The target is a TfoX N-terminal domain-containing protein from Alphaproteobacteria: MKGKWKQSPPELIAAFDAAIAGRPGVERRQMFGCPCAFLKGNMLSGLFQDQMMVRLSEADRAKASLEAAATPFAPGGRPMREYVVLPPEIVADKRKVGAWLKRAIAHVETMPAKKPPKTKDKA

The starting binder is a 114-residue nanobody, numbered sequentially rather than by an antibody scheme: QVQLVETGGGLVQPGGSLRLSCTASGFTFSSSIMTWYRQAPGKQRELVAVITSDSSYINYTDSVRGRFTISRDNTKNMVYLQMNSLKPEDTAVYYCNVYYYDSWGQGTQVTVSS

The predicted pose of the binder on its target:
Amino acid sequence: MKGKWKQSPPELIAAFDAAIAGRPGVERRQMFGCPCAFLKGNMLSGLFQDQMMVRLSEADRAKASLEAAATPFAPGGRPMREYVVLPPEIVADKRKVGAWLKRAIAHVETMPAKKPPKTKDKA
Amino acid sequence: QVQLVETGGGLVQPGGSLRLSCTASGFTFSSSIMTWYRQAPGKQRELVAVITSDSSYINYTDSVRGRFTISRDNTKNMVYLQMNSLKPEDTAVYYCNVYYYDSWGQGTQVTVSS
């Protein structure tokens, strides 16, 4: 069975691309049809359907829940514990989304570098 | 399976205090962010307090800051909410949860009324 899901809206893709643009070392990739951002081979952010998620430290996930009304990222009902979903009003605000991306970058900077994965999709 | 059991609710007068407890099982409690939520009649469930696995970060929604204290005991898999200076606006069913989980226990009713 082929995995099909709703594509991200063009305005969300544009906001994501604008938010990651010009950030040193950040690589934009397509993973299973979804735009994603990597740093040192580790994913820091991406899009899934109408959601933008960011990878944060435990403290920053707790902070995002109260300060930004971020919610758990649980594609298909299965939580990806390191990620939170930013609400649309945050994503639409260039300064706010940029601040959360800065926190995600800082978190991923603390992680060991990974070799870039070869581009092999699995369904 | 995650199980969350809230206790300690009751009827209390304004200005009073209650201590809520939550017993947690079915997940690695000592590595999880724990939360308290509340849901007043006719309102959506709102996050009240959050505590990281090692208690190094604790925060509260503005309406309870300075009055409520979240804490945890990782040796007993318990999280607590000490509620002081209670107001009628604090009347709600209170739920604990692990941050990533989208199922809820029965909750515990807190009623603040003269």
């Amino acid at each position: 069975m082929k995995g099909k899901w709703k594509q991200s809206p063009p305005e969300l893709i544009a906001a994501f691309d604008a938010a990651i643009a010009g950030r040193p070392g950040v690589e934009r990739r397509q993973m299973f049809g979804c735009p994603c951002a990597f740093l040192k081979g580790n994913m820091l952010s991406g899009l899934f359907q109408d959601q933008m998620m960011v990878r944060l430290s435990e403290a920053d996930r707790a902070k995002a829940s109260l300060e930004a009304a971020a919610t758990p990222f649980a594609p298909g009902g299965r939580p990806m514990r390191e990620y939170v979903v930013l609400p649309p009003e945050i994503v639409a605000d260039k300064r706010k989304v940029g601040a959360w991306l800065k926190r995600a970058i800082a978190h991923v900077e603390t992680m060991p570098a990974k070799k870039p994965p070869k581009t092999k999709d699995k369904a | 399976q995650v199980q969350l059991v809230e206790t300690g609710g009751g009827l209390v007068q304004p200005g009073g205090s209650l201590r809520l407890s939550c017993t947690a099982s079915g997940f690695t409690f000592s590595s999880s962010i724990m939360t308290w939520y509340r849901q007043a009649p006719g309102k959506q469930r709102e996050l009240v307090a959050v505590i990281t696995s090692d208690s190094s970060y604790i925060n509260y929604t503005d309406s309870v800051r300075g009055r409520f204290t979240i804490s945890r005991d990782n040796t007993k898999n318990m999280v607590y909410l000490q509620m002081n200076s209670l107001k009628p606006e604090d009347t709600a069913v209170y739920y604990c949860n692990v941050y990533y989980y989208d199922s809820w226990g029965q909750g515990t009713q807190v009623t603040v009324s003269s």

The site is a helical stretch of the target from Glu58 to Glu67, together with nearby loops and Val84 on a strand. The binder's CDR2 lies along the helix, joined by Ile33 from CDR1 and Leu47 from the framework, while CDR3 reaches toward the loops. Every structure and binding effect here is computed, so treat each as a plausible guess rather than a measurement. Each mutant is compared with the reference, the best design so far.

The binder's Thr52, in CDR2, rests against the target's Glu58. Would Thr52Tyr be expected to bind more weakly than the reference, or more strongly? Far more weakly, most likely. The mutant has no reliable bound position, perhaps because an aromatic ring cannot reproduce threonine's close fit against the helix.

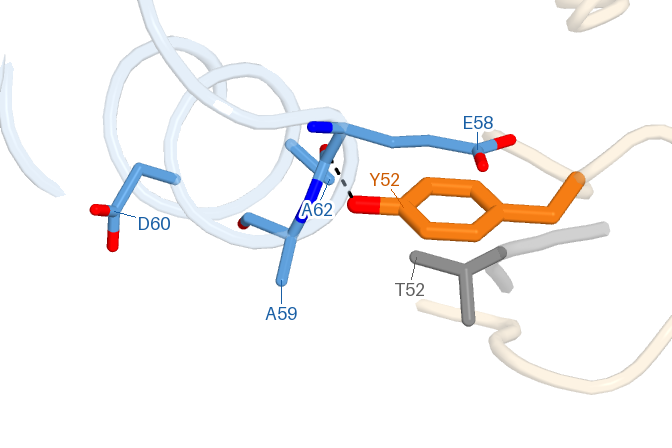
Thr52Tyr near target Glu58, Ala59 and Ala62, with the old side chain gray, the new one orange and target residues blue. Throughout, dashed lines are the polar contacts of just the one model drawn; the text goes by what most predictions agree on, which may be fewer bonds.

In CDR3, Tyr99 hydrogen-bonds to the target's Ser65 and lies against Ser65, Pro72 and Val84. Could Tyr99Asp boost affinity? No, it is predicted to reduce binding, and the binder's placement becomes uncertain. A short, charged side chain probably makes a poor cover for the nonpolar proline and valine.

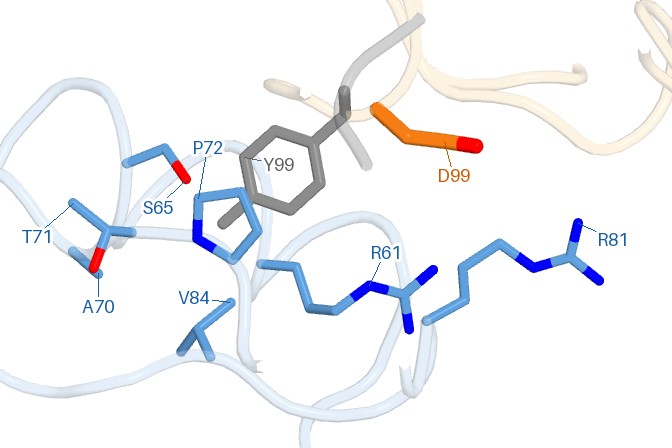
Tyr99Asp beside target Ser65, Pro72 and Val84.

The binder's Asn59, in CDR2, touches the target's Leu66. Is the interaction likely to be reinforced by Asn59Ile? No, it is predicted to be badly undermined, and no convincing complex emerges. Pairing isoleucine with leucine sounds sensible, so the trouble may lie in its size or shape.

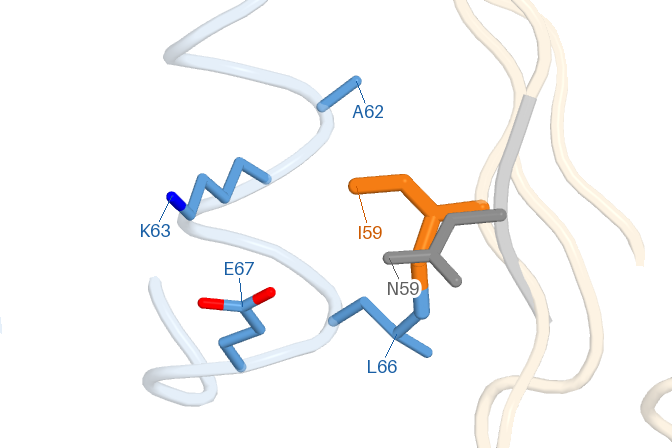
Asn59Ile with target Ala62, Lys63, Leu66 and Glu67.

Back at Tyr99, the ring spans the target's Ser65, Pro72 and Val84. Is the binder improved by Tyr99Arg? It appears not; predicted binding worsens, with no dependable pose. Arginine has more reach than aspartate, but it too brings a charge to a partly nonpolar patch, which may be the shared problem.

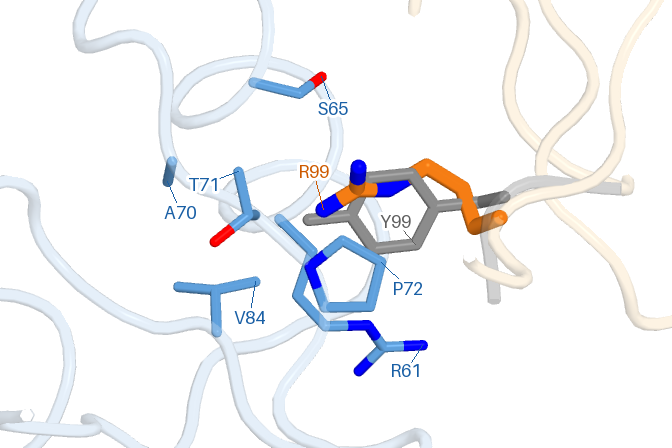
Tyr99Arg near target Arg61, Ser65, Pro72 and Val84.

The binder's Ile33 leans on the target's Glu58 and Ala62, while its Ser53 hydrogen-bonds to Glu58 through backbone and side chain. If you were weighing an order for Ile33Val with Ser53Gly, should you expect better or worse binding? Much worse, and the bound arrangement is unresolved. Trimming the isoleucine and removing the serine hydroxyl could each loosen the hold on Glu58, but their effects cannot be separated.

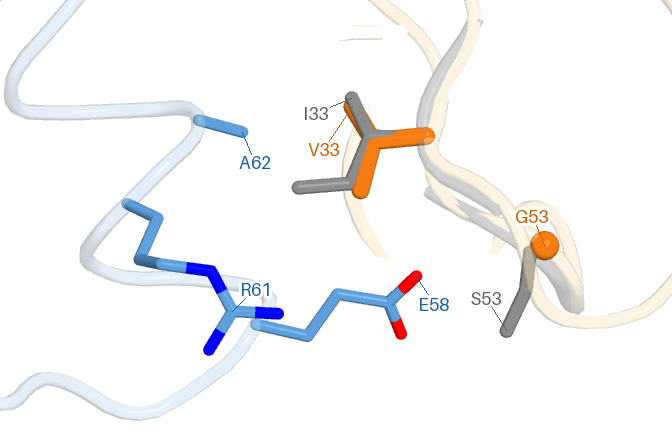
Ile33Val and Ser53Gly laid onto the earlier design's pose, with target Glu58, Arg61 and Ala62.

In CDR1, Ser31 only grazes the target's Glu58, whereas Tyr99 covers the target's Ser65, Pro72 and Val84. Is the mutant with Ser31His and Tyr99Lys predicted to be the better binder? No, it is predicted to be far worse, and it cannot be placed with confidence. Another charge at position 99 is a plausible cause, though the histidine may contribute.

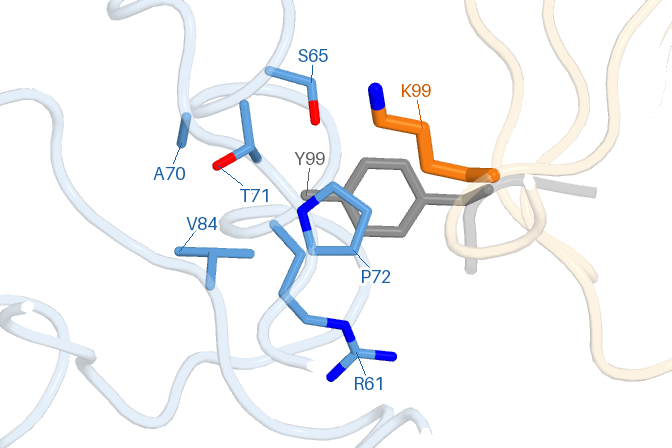
Tyr99Lys beside target Ser65, Pro72 and Val84.

The binder's Asp102, in CDR3, has no lasting contact with the target. Would Asp102Asn weaken or strengthen predicted binding? Strengthen it, most likely, and this mutant becomes the reference. Asn102 makes no steady contact either, but the binder's Tyr100 gains a hydrogen bond to the target's Arg81. Removing the negative charge may act indirectly, by changing how CDR3 sits.

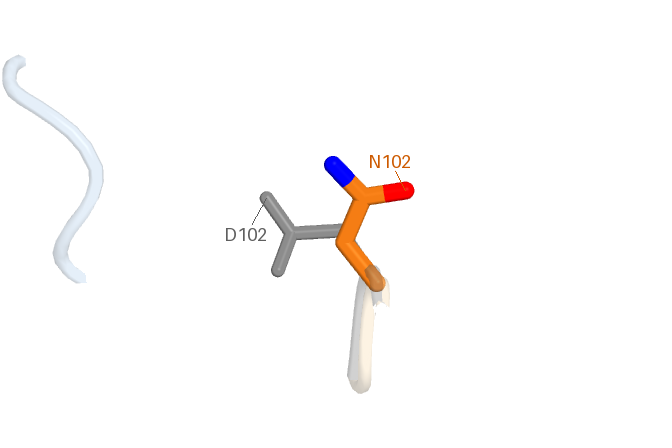
Asp102Asn, with no target residue close enough to be drawn.

The binder's Tyr100 now lies against the target's Pro79 and Arg81, hydrogen-bonding to the latter, and Ile33 still meets target Glu58 and Ala62. Could Ile33Val with Tyr100Phe boost affinity? No, predicted binding falls sharply, leaving no trustworthy pose. Phenylalanine lacks tyrosine's hydroxyl, and valine offers less packing surface. Ile33Val has now appeared in two poor mutants, though never alone.

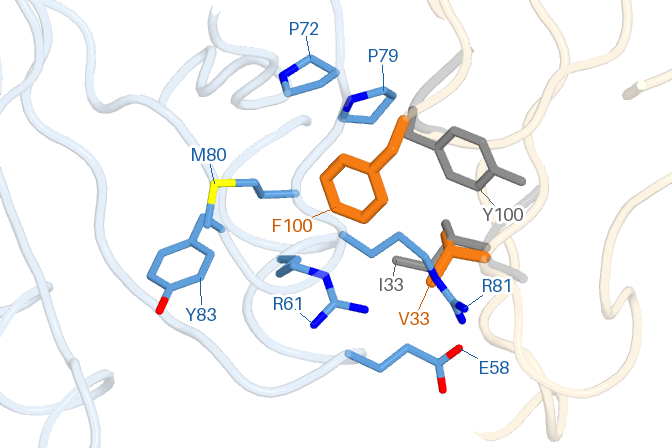
Tyr100Phe and Ile33Val with target Glu58, Pro79 and Arg81.

In CDR1, Ser32 just brushes the target's Glu58. Is Ser32Asn likely to reinforce the interaction? Yes, the prediction is stronger binding, and the substitution joins Asp102Asn in the reference. Asn32 lightly touches the target's Arg81 as well as Glu58, but such faint contacts do not really explain the gain.

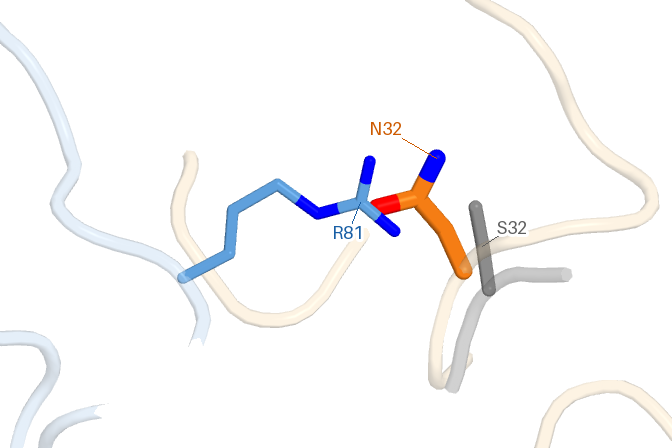
Ser32Asn near target Arg81.

The binder's Thr52 and Ser53 both engage the target's Glu58, by packing and hydrogen bonding respectively. Is the binder improved by Thr52Leu with Ser53Arg? It appears not; modelled binding is much worse, and the complex is poorly defined. Arginine beside glutamate suggests a salt bridge, but these larger side chains may disrupt the fit before one can form.

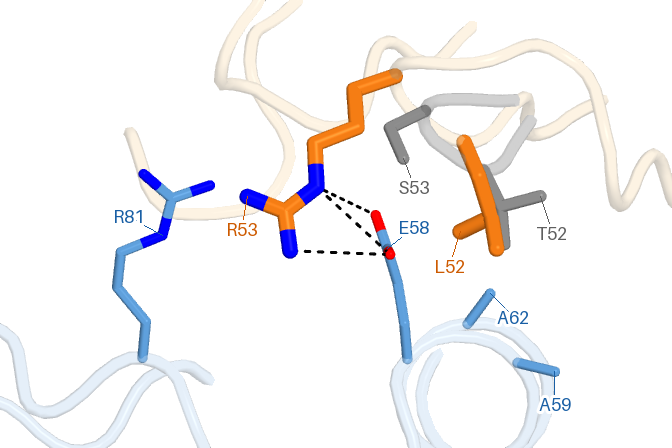
Thr52Leu and Ser53Arg with target Glu58, Ala59, Ala62 and Arg81.

Thr52Ser keeps the hydroxyl and removes a methyl group from the residue resting on the target's Glu58. Would this mutant be a better or worse one to order? Far worse; predicted binding drops steeply, and no clear pose remains. With both tyrosine and serine faring badly, the position seems to need threonine's particular size and branched shape.

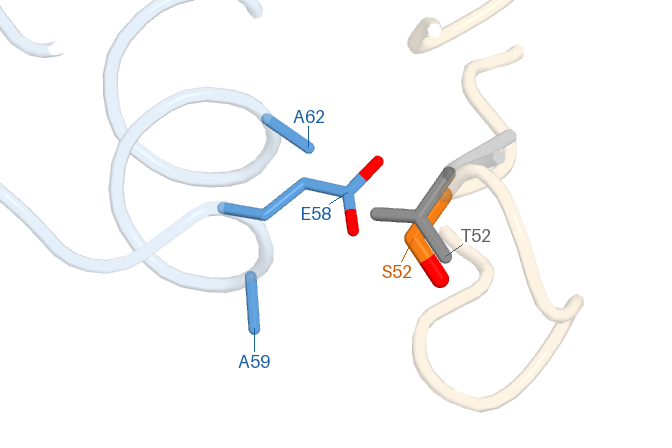
Thr52Ser beside target Glu58, Ala59 and Ala62.

In the current reference, Tyr99 still hydrogen-bonds to the target's Ser65 and contacts Pro72 and Val84. Is Tyr99Arg predicted to give the better binder in this background? No, it is predicted to be worse again. This time Arg99 has a defined contact, a hydrogen bond to the backbone of the target's Ala70, which apparently does not repay the lost packing.

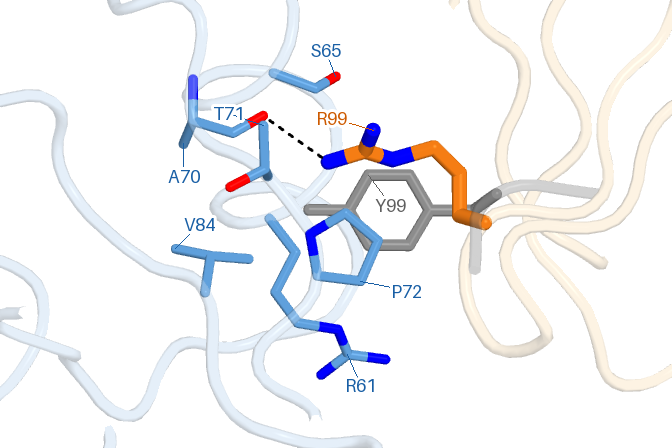
Tyr99Arg with target Ser65, Ala70, Pro72 and Val84.

The binder's Ser53 hydrogen-bonds to the target's Glu58, and Tyr100 now rests on target Pro72 and Pro79. Would Ser53His with Tyr100Asn make predicted binding weaker or stronger? Weaker, most likely. His53 keeps the hydrogen bonds and adds packing against Glu58, but Asn100 only skims the target's Pro72, Pro79 and Arg81, and the binder's Ile33 loses target Ala62. The missing ring is a reasonable suspect, although neither substitution is tested alone.

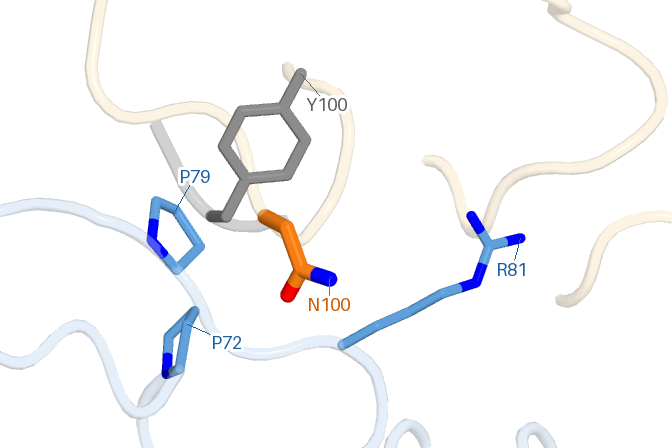
Tyr100Asn near target Pro72, Pro79 and Arg81.

In CDR2, Val50 sits against the target's Ala62, a helical turn from where the binder's Ser53 holds Glu58. Could Val50Trp with Ser53Arg raise affinity? No, it is expected to cut binding severely, and the binder finds no settled position. Both substitutions add considerable bulk, and either could push CDR2 away from the helix.

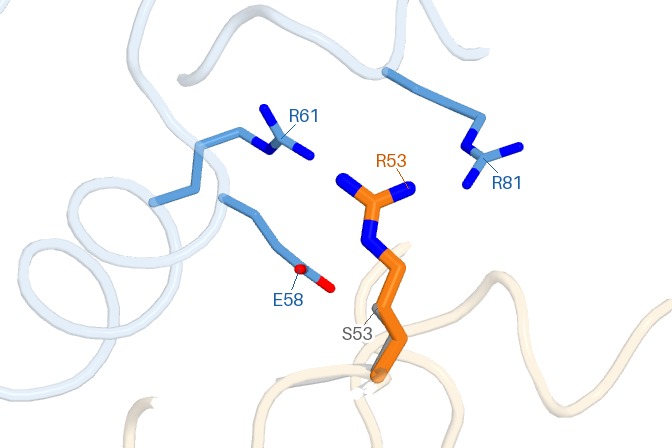
Ser53Arg laid onto the earlier design's pose, with target Glu58, Arg61 and Arg81.

The binder's Asn59 touches the target's Leu66, while Tyr99 hydrogen-bonds to target Ser65 and covers Pro72 and Val84. Is the interaction likely to be reinforced by Asn59Val with Tyr99Leu? Yes, predicted binding improves, and both are carried into the reference.

Val59 keeps the Leu66 contact with a nonpolar side chain one carbon smaller than isoleucine. Leu99 retains only the packing against Ser65. Its neighbor Tyr100 leaves the target's Pro79, settles against Ser65 and Ala70, and hydrogen-bonds to the Ala70 backbone, while the binder's Ile33 loses target Ala62. The smaller leucine may make room for Tyr100, though the gain belongs to the pair of substitutions.

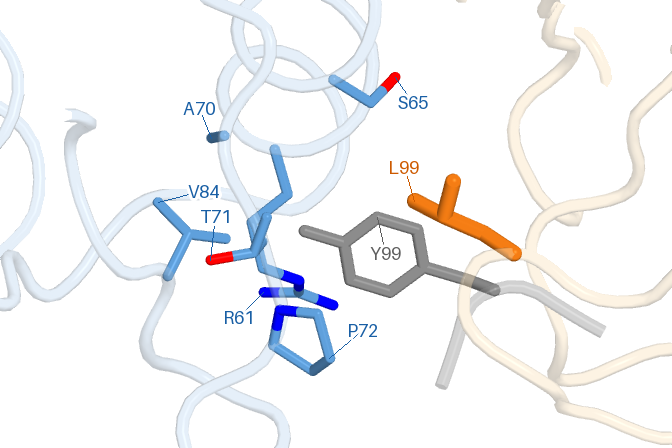
Tyr99Leu with target Ser65, Ala70, Pro72 and Val84.

The binder's Leu99 now rests on the target's Ser65. Is the binder improved by Leu99Phe? It appears not; computed binding worsens. Phe99 reaches target Pro72 and Val84 as the original tyrosine did, but Tyr100 shifts toward target Arg81, giving up Ser65, Ala70 and its hydrogen bond there. This suggests that a ring at position 99 competes with Tyr100 for the same patch, so one residue's extra contacts can cost its neighbor more useful ones.

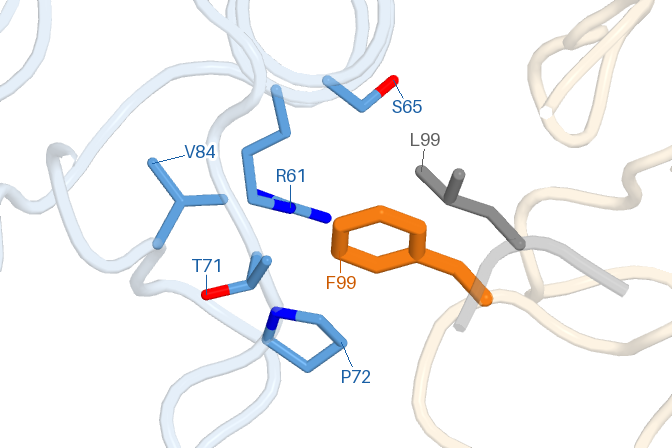
Leu99Phe beside target Ser65, Pro72 and Val84.

In this reference, Ser31 makes a backbone hydrogen bond to the target's Arg81, and Val59 meets target Leu66. If you ordered Ser31Gln with Val59Tyr, should you expect better or worse binding? Much worse, by the prediction. Gln31 only brushes target Glu58 and Arg81. Tyr59 still touches Leu66, but the binder's Leu47 and Leu99 lose target Ser65, and its Val50 loses Ala62. The bulky tyrosine may prop the binder off the helix, though the lost hydrogen bond could matter too.

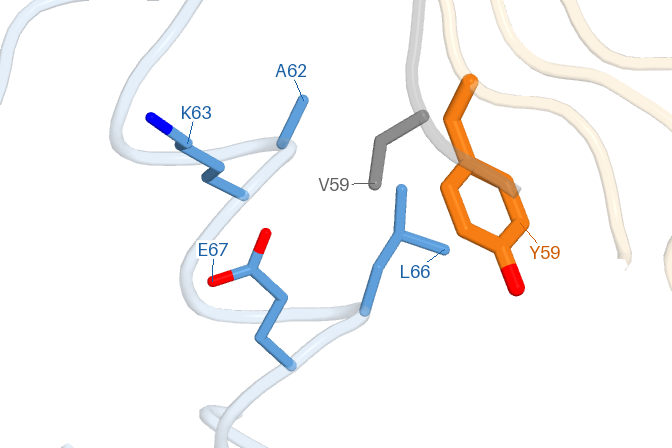
Val59Tyr near target Ala62, Lys63, Leu66 and Glu67.

The binder's Tyr100 nestles among the target's Ser65, Ala70, Thr71, Pro72 and Val84, hydrogen-bonded to the Ala70 backbone. Is Tyr100Val predicted to be the better binder? No, it is predicted to be worse. Val100 contacts target Pro79 and Arg81 instead. It has no hydroxyl to offer and is probably too short to fill the tyrosine's place.

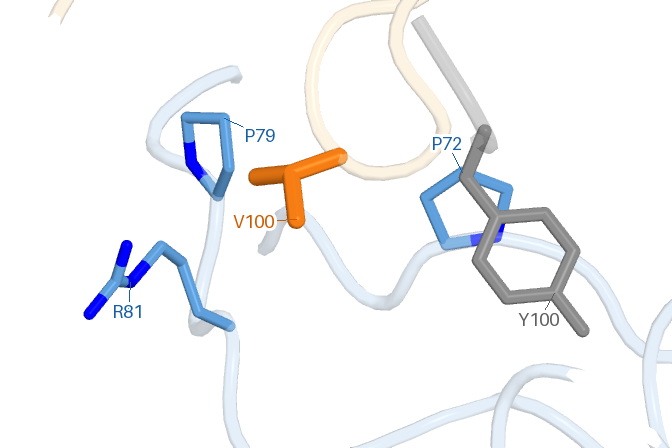
Tyr100Val with the old binder laid onto the new pose, showing target Pro72, Pro79 and Arg81.

The binder's Val59 lies on the target's Leu66, and Tyr100 fills the patch around target Ala70 and Pro72. Would Val59Asn with Tyr100Asp be expected to bind more weakly or more strongly? Far more weakly, most likely. Asn59 keeps the Leu66 contact and the binder's Ile33 regains target Ala62, but Asp100 hardly reaches Pro72. Trading a well-packed ring for a small charged group probably hurts, although the reversion at position 59 may share the blame.

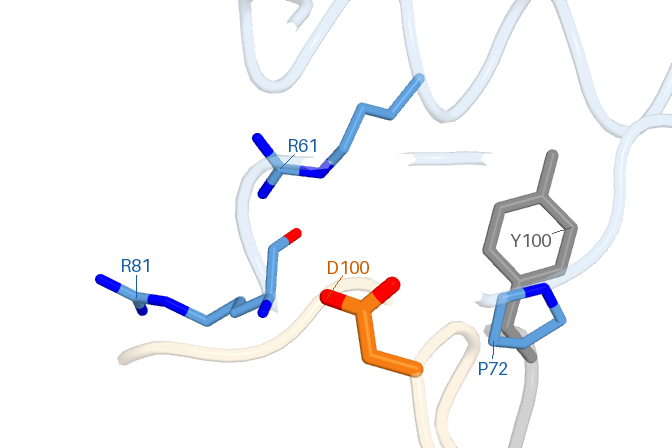
Tyr100Asp with the old binder laid onto the new pose, showing target Arg61, Pro72 and Arg81.

The best design overall carries Ser32Asn, Asn59Val, Tyr99Leu and Asp102Asn, and is predicted to bind far better than the start: QVQLVETGGGLVQPGGSLRLSCTASGFTFSSNIMTWYRQAPGKQRELVAVITSDSSYIVYTDSVRGRFTISRDNTKNMVYLQMNSLKPEDTAVYYCNVLYYNSWGQGTQVTVSS

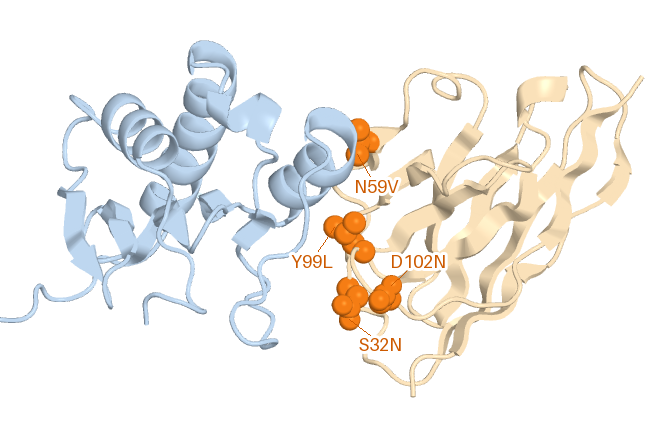
The whole final complex, with the target pale blue, the binder pale orange and side chains that differ from the start as orange spheres.

The predictions favor a binder that lies close along this target's helix. Around the target's Glu58, that means Ile33 and Thr52 for packing and Ser53 for hydrogen bonding. The case for threonine is clearest, since positions 33 and 53 change only in double mutants. Farther along, the binder's Leu47, Val50, Tyr57 and Val59 cover the helix surface around target Ala62 and Leu66. The binder's Asp54 remains near the like-charged Glu58, and replacing it is untested.

In CDR3, the predictions favor tyrosine at position 100, packed between helix, loop and strand and hydrogen-bonded to the target's Ala70 backbone. Position 99 does best with a nonpolar leucine that seems to leave it room. At the edge, the backbone of the binder's Ser31 holds target Arg81, and asparagines at binder positions 32 and 102 are favored despite little or no direct contact.

By the same predictions, the things to avoid are a charge or an aromatic ring at position 99, a short side chain at 100, a larger or smaller replacement for Thr52, and added bulk at positions 50, 53 and 59, where CDR2 meets the helix.